# Mutating a minibinder against a DUF6950 family protein

The target was a bacterial protein of the DUF6950 family, and the sequence used may represent a single domain of it. The site in question combined one face of a helix near the amino terminus with neighbouring loops and strands.

Target sequence: MARLIDWQSRLTDYLIATARTPFRPGQQDCALWVAGAVAEMTGENPAPNADYSTIKAGLNVLKSLGFDDHVAFVAAHFEAVHPAFAQPGDIAVVAGDLDQSLGIVLGETVAVLKSSGWGHVPASTATQVFRV

Starting design, a minibinder of 94 residues: MELKEILVKIGLEEEKAEKLAKAYEKFVDKKSFEKLAKYGGELLEAVENGVDWEAEKAKYIVLVDLLGQDLKDPEAKKIYYEAMAKIEKLAKKN

The predicted pose of the binder on its target:
């Protein structure tokens, strides 16, 4: 995947448009939200086309495709980069309360999806980064 | 409202606000520069009216941070970090 020439403007519009979109597994969850951001930046959505309405069902979809979880899916599709070399637009893995979440690197922060939209966390919390 | 004026209202000293606004205008494409002014104005309005300003803060921090990566002037980069900190501290008036 290669970034579009206007990827930065597209990403900013996407983040603004989704600022208040509720978390809903199978419609707007951290994996699908990040996949949408990648689609804006590159023109191609990396997410598998599947119907699910719970987090467990979504995980089962990934396992049926040969991936242990959403992080394994991202690792199979994007080149890993050491977190110290993260660039704006890269996919980051950050620790959530109970689980790993995906986010988009912006610079000093990572944008992450939360229950009523997205927020941001320090980029220093990223444990893995993948080049978009 | 112009970006310099927005940055002053956010809490930057006028001299710093002018330098940062000029740096964004010089180094960031025209459409993205216009977004900084547009959404900064929307943030200030939301804070004044006490309506959903946390979401507007998050949006504006994203713009300032993401577009701040294009600043080539080390002094302007330093000021954009200060701007991000000031935006985080915005609160409803009383």
């Amino acid at each position: 995947m290669a970034r579009l020439i206007d990827w930065q403007s597209r990403l900013t519009d996407y983040l603004i448009a989704t600022a208040r979109t509720p978390f809903r597994p199978g419609q707007q969850d951290c994996a699908l939200w990040v996949a949408g951001a990648v689609a804006e930046m590159t023109g191609e959505n990396p997410a598998p086309n599947a119907d699910y309405s719970t987090i467990k069902a979504g995980l089962n979809v990934l396992k049926s495709l040969g991936f242990d979880d959403h992080v394994a899916f991202v690792a199979a599709h994007f080149e890993a980069v050491h977190p110290a070399f993260a660039q704006p637009g890269d996919i980051a893995v950050v620790a959530g309360d109970l689980d790993q979440s995906l986010g988009i690197v912006l610079g000093e922060t990572v944008a992450v999806l939360k229950s009523s939209g997205w927020g941001h966390v320090p980029a220093s919390t990223a444990t893995q980064v993948f080049r978009v | 409202m112009e970006l310099k004026e927005i940055l002053v209202k956010i809490g930057l000293e006028e001299e710093k606000a002018e330098k940062l606004a000029k740096a964004y205008e010089k180094f960031v494409d025209k459409k993205s520069f216009e977004k900084l002014a547009k959404y900064g104005g929307e943030l200030l309005e939301a804070v004044e009216n006490g309506v959903d300003w946390e979401a507007e803060k998050a949006k504006y921090i994203v713009l300032v941070d993401l577009l701040g990566q294009d600043l080539k002037d080390p002094e302007a980069k330093k000021i954009y970090y200060e701007a991000m900190a000031k935006i985080e501290k915005l609160a409803k008036k009383n």

All structures and outcomes here were computed predictions, and none was measured experimentally. Each design was made from the best one so far, called the reference, and compared with it. The starting design, the first reference, could not be placed reliably on the target.

## Leucine 66 to glutamine

Mutating leucine 66 to glutamine, in the binder's fourth helix, was predicted to impair binding. Neither version had a dependable pose, so contacts could not explain the difference.

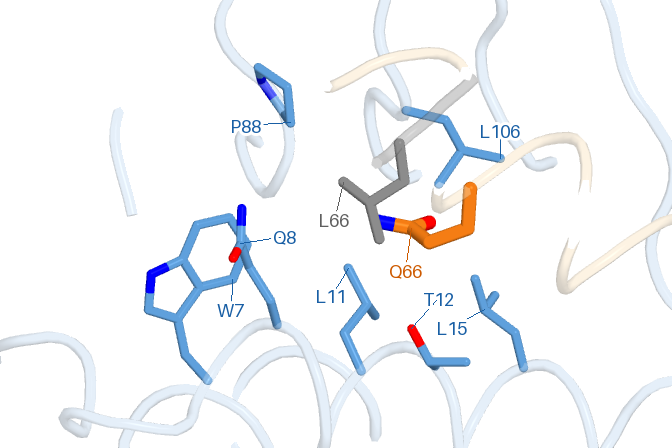
Leucine 66 to glutamine, with the old side chain gray, the new one orange and target residues, including Trp7, Leu11 and Leu106, blue. Only one of the repeated predictions is pictured each time, with dashes for its possible hydrogen bonds; the text goes by what most predictions agree on, which may be fewer bonds.

## Leucine 66 to aspartate

Predicted affinity also fell on changing leucine 66 to aspartate. The binder's placement stayed uncertain, and the starting design remained the reference.

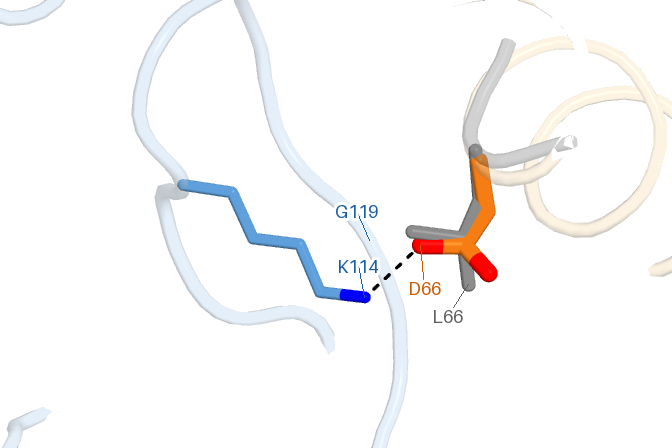
Leucine 66 to aspartate, with the old binder superposed on the new pose and target Lys114 and Gly119 drawn.

## Valine 62 to alanine

With valine 62 to alanine, also in the fourth helix, predicted affinity rose sharply. The binder now adopted a well-defined pose, with Ala62 lying against target Trp118 and His120. Alanine is smaller than valine and more comfortable in a helix, so it probably let the helix settle close to those rings. This design became the reference.

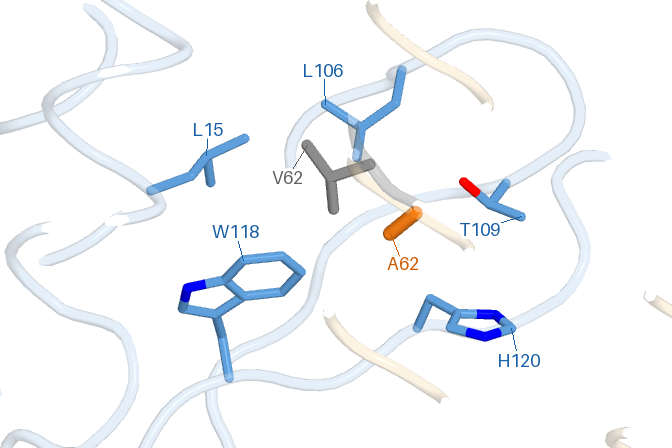
Valine 62 to alanine, shown with target Leu15, Leu106, Trp118 and His120.

## Aspartate 65 to asparagine

The design carrying aspartate 65 to asparagine was predicted to bind worse and was dropped. From the fourth helix, Asp65 had rested against target Gly107, Glu108 and Thr109, hydrogen bonding to the backbone of the latter two and to the Thr109 side chain. Asparagine kept no stable contact, and new hydrogen bonds from binder Lys59 to the target backbone did not compensate. A carboxylate accepts hydrogen bonds through both oxygens, which likely suited this stretch better than an amide.

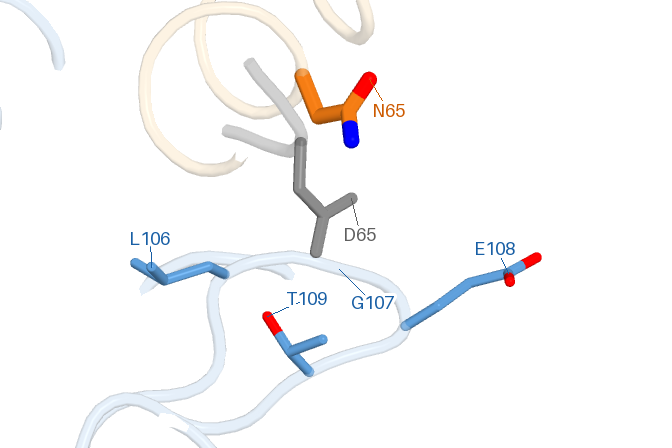
Aspartate 65 to asparagine beside target residues Leu106 through Thr109.

## Serine 32 to asparagine

Changing serine 32 to asparagine, in the third helix, was predicted to improve binding. Serine had no consistent partner, whereas asparagine touched target Ser9 and hydrogen bonded to it, presumably thanks to its longer reach. Binder Leu63 also picked up target Ile16, and binder Asp65 picked up target Leu106. The mutation was kept alongside Ala62.

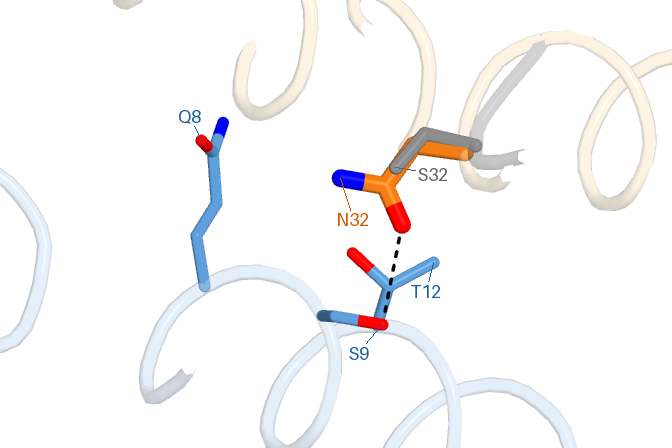
Serine 32 to asparagine near target Gln8, Ser9 and Thr12.

## Glutamate 56 to asparagine and aspartate 65 to glutamate

Pairing glutamate 56 to asparagine with aspartate 65 to glutamate made predicted affinity fall steeply, and neither was kept. The pose became unreliable. In the reference, binder Glu56 formed a salt bridge with target Arg20, while Asp65, further along the same helix, held target Glu108 and Thr109. Removing one charge and pushing the other out by a carbon may have loosened both attachments, but their shares could not be separated.

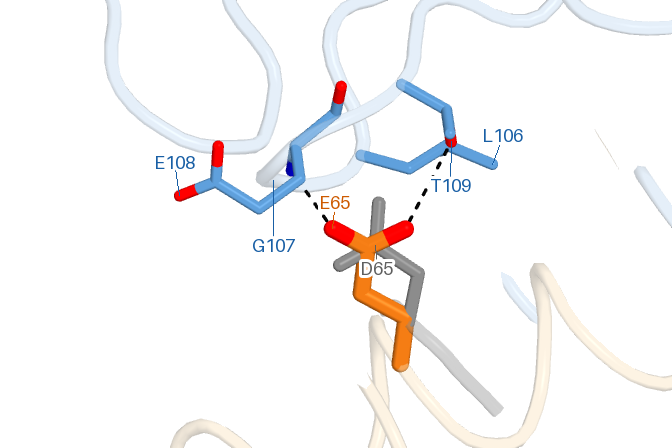
Aspartate 65 to glutamate with target Gly107, Glu108 and Thr109.

## Valine 51 to glutamate

Valine 51 to glutamate, in a binder loop, was superior by the score and joined the reference. Neither residue made lasting contact with the target, so any effect was probably indirect. Binder Asn32 and Lys35 gained hydrogen bonds to target Gln8 and Thr12, respectively, and binder Asp52 came against target Arg20. Meanwhile binder Lys59 left target Trp118, and binder Leu63 left target Leu15 and Ile16.

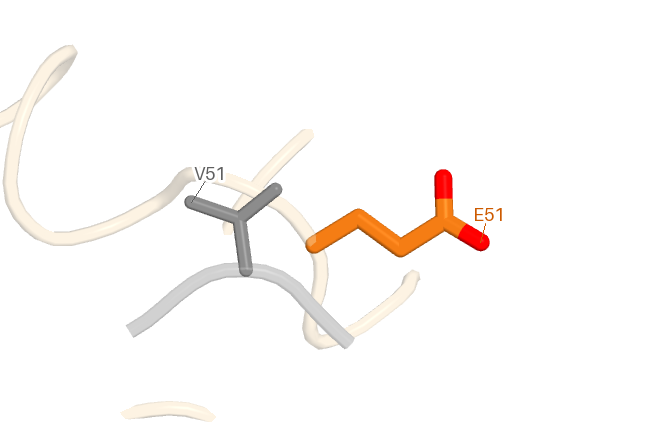
Valine 51 to glutamate, with no target residue near enough to draw.

## Tyrosine 39 to tryptophan

Mutating tyrosine 39 to tryptophan, in the third helix, was predicted to impair binding severely. Both rings leaned on target Ile16, but binder Ala58 lost target Trp118 and binder Leu66 lost target Trp7. The larger ring may have shifted the seating of the fourth helix. Tyrosine stayed.

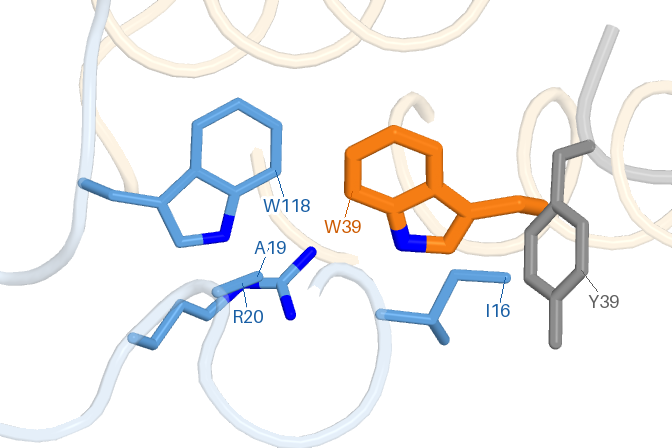
Tyrosine 39 to tryptophan with target Ile16, Ala19, Arg20 and Trp118.

## Lysine 31 to leucine and lysine 59 to tryptophan

The design combining lysine 31 to leucine and lysine 59 to tryptophan was far inferior by the score and was discarded. It no longer docked convincingly. Binder Lys31 had only grazed target Ser9, while Lys59 had lain across target Ile16 and Ala19, close to the like charge of Arg20. Tryptophan removed that possible repulsion but may have been too bulky, although either mutation could have been responsible.

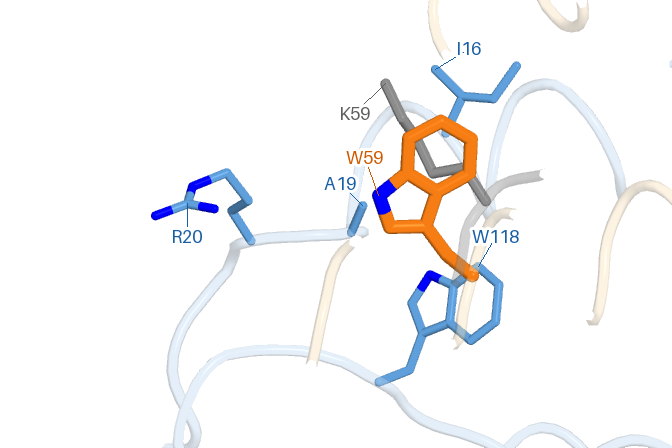
Lysine 59 to tryptophan among target Ile16, Ala19, Arg20 and Trp118.

## Lysine 31 to isoleucine

Predicted affinity fell a long way with lysine 31 to isoleucine alone, so the reference stood. Old and new side chains, in the third helix, both merely brushed target Ser9, leaving the result unexplained by contacts. It did caution against blaming the previous outcome solely on tryptophan.

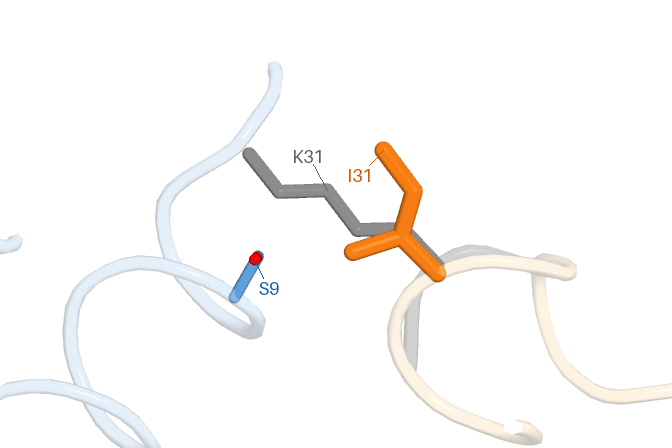
Lysine 31 to isoleucine next to target Ser9.

## Asparagine 32 to histidine

With asparagine 32 to histidine, the design was predicted to bind much worse. Histidine touched target Gln8 and Ser9 but lacked asparagine's hydrogen bond to Gln8. Binder Lys35 also lost its hydrogen bonds to target Ser9, and the backbone hydrogen bond between binder Ala58 and target His120 disappeared. The ring seemed to disturb a polar network that accommodated the amide, and asparagine was retained.

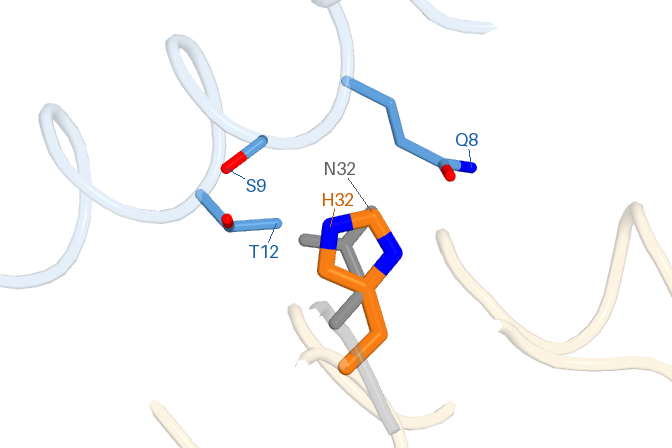
Asparagine 32 to histidine beside target Gln8, Ser9 and Thr12.

## Alanine 55 to tyrosine

Alanine 55 to tyrosine, in the fourth helix, left predicted affinity essentially unchanged and was not adopted. Tyrosine kept alanine's contact with target Arg20 and reached target Ser116, making a hydrogen bond. However, binder Glu56 lost its salt bridge to Arg20, and the charge of binder Lys59 no longer sat near that arginine. Gains and losses plausibly cancelled.

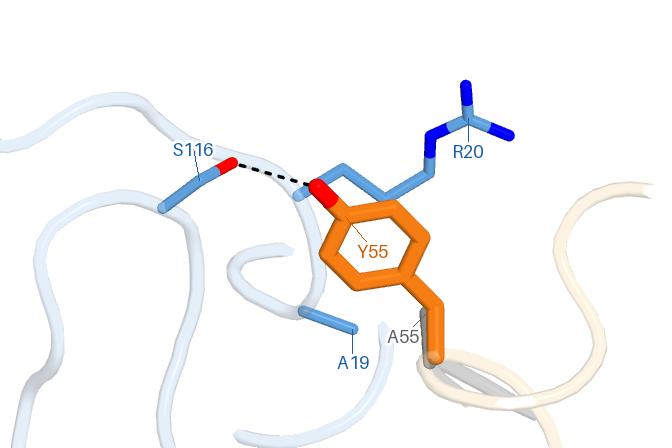
Alanine 55 to tyrosine with target Ala19, Arg20 and Ser116.

## Tyrosine 39 to phenylalanine

Changing tyrosine 39 to phenylalanine was predicted to impair binding greatly, and the reference was unchanged. Phenylalanine still met target Ile16 and added Ala19, yet binder Asp52 stopped leaning on target Arg20, and binder Ala58 lost its backbone hydrogen bond to target His120. The tyrosine hydroxyl apparently mattered, though no hydrogen bond to the target showed why.

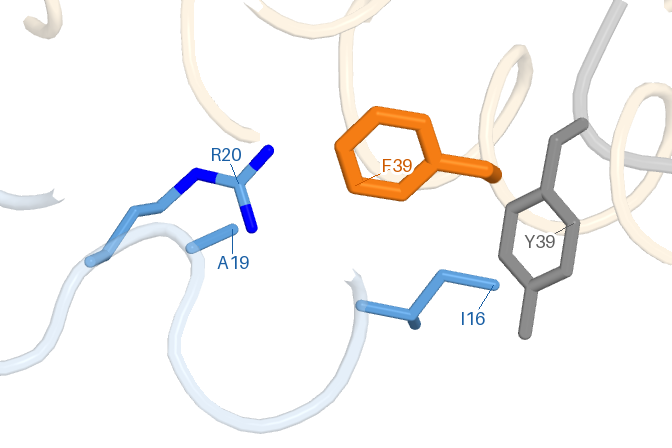
Tyrosine 39 to phenylalanine near target Ile16, Ala19 and Arg20.

## Leucine 63 to glutamate

Leucine 63 to glutamate was greatly inferior by the score and was set aside. Leucine had reached from the fourth helix to target Thr12, whereas with glutamate no trustworthy pose emerged. A likely reason was the cost of burying a charge where a nonpolar side chain had fitted.

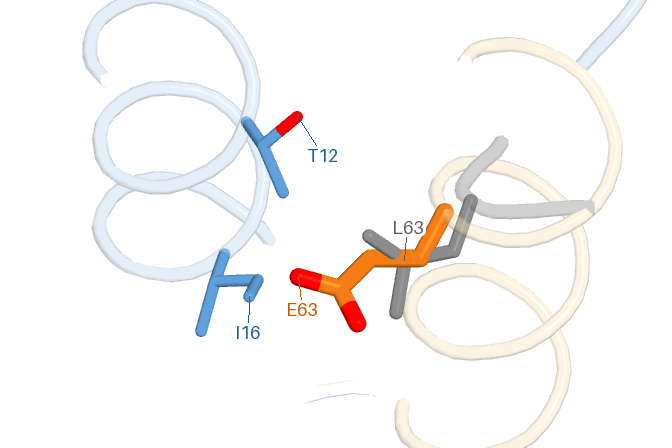
Leucine 63 to glutamate with target Thr12 and Ile16.

## Alanine 55 to valine and isoleucine 61 to leucine

Predicted affinity rose when alanine 55 to valine accompanied isoleucine 61 to leucine, and both fourth-helix mutations entered the reference. Val55 extended alanine's contact with target Arg20 to include Ala19, while Leu61 lay against target His120 as isoleucine had. Binder Asn32 gained a hydrogen bond to target Thr12, and binder Asp52 lost its packing against Arg20. A snugger fit from valine or leucine's greater helix preference could have helped, but neither mutation was tested alone.

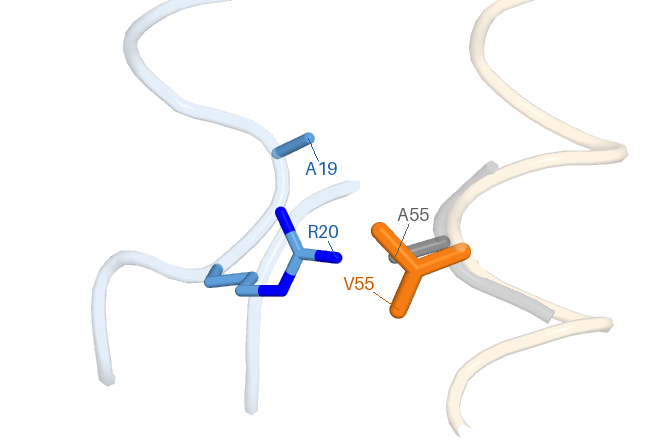
Alanine 55 to valine beside target Ala19 and Arg20.

## Alanine 62 to isoleucine and leucine 66 to phenylalanine

The design with alanine 62 to isoleucine and leucine 66 to phenylalanine was predicted to bind far worse and was rejected. Ile62 added target Leu15 and Leu106 to alanine's contact with Trp118. Phe66 kept leucine's target partners, Trp7, Gln8, Leu11 and Leu106, and added Thr12 and Pro88. Elsewhere, binder Tyr81 gained a hydrogen bond to target Glu108, while binder Val55 lost target Ala19. The extra contacts may have reflected crowding, consistent with alanine's earlier advantage over valine at position 62, though neither mutation was isolated.

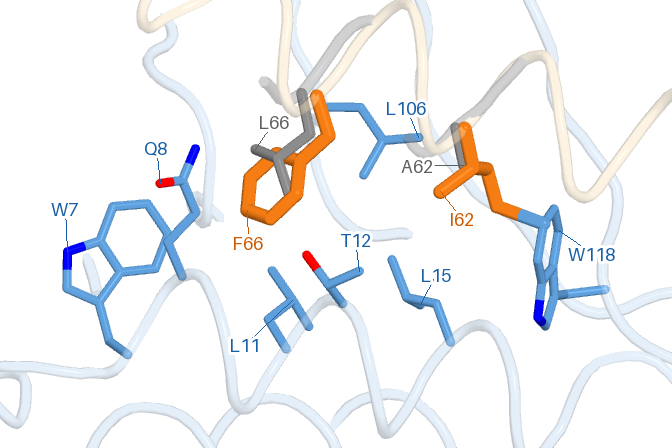
Alanine 62 to isoleucine and leucine 66 to phenylalanine, with target Trp7, Leu11, Leu15, Leu106 and Trp118.

## What the predictions favored

The best design overall combined serine 32 to asparagine, valine 51 to glutamate, alanine 55 to valine, isoleucine 61 to leucine and valine 62 to alanine. It was predicted to bind far better than the start, through a confidently modelled interface.

Final sequence: MELKEILVKIGLEEEKAEKLAKAYEKFVDKKNFEKLAKYGGELLEAVENGEDWEVEKAKYLALVDLLGQDLKDPEAKKIYYEAMAKIEKLAKKN

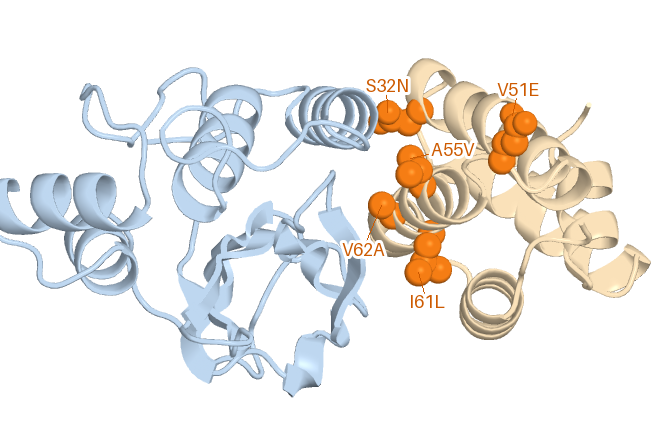
The whole final complex, with the target pale blue, the binder pale orange and side chains that differ from the start as orange spheres.

The binder's fourth helix carried most of the interface. The predictions favored a small alanine at 62 against target Trp118, leucine at 63 against target Thr12, and leucine at 66 on the patch formed by target Trp7, Leu11 and Leu106. They preferred aspartate at 65 for the backbone of target Glu108 and Thr109. Moderately sized nonpolar residues, Val55 and Leu61, were favored as a pair, and the binder's acidic Asp52 and Glu56 formed salt bridges with target Arg20.

On the third helix, the preference was for Asn32 and Lys35 hydrogen bonding to the polar patch of target Gln8, Ser9 and Thr12, with Lys35 also pairing with target Asp13 and Tyr39 resting on target Ile16. Binder Lys31 and Glu51 were favored over the nonpolar alternatives despite little or no direct contact.

The predictions argued against other aromatic rings at binder position 39, histidine at 32, an amide at 65 and a negative charge at 63. More tentatively, they disfavored polar residues at 66 and added bulk at 62 and 66 together. Touching more of the target was not enough to raise predicted affinity.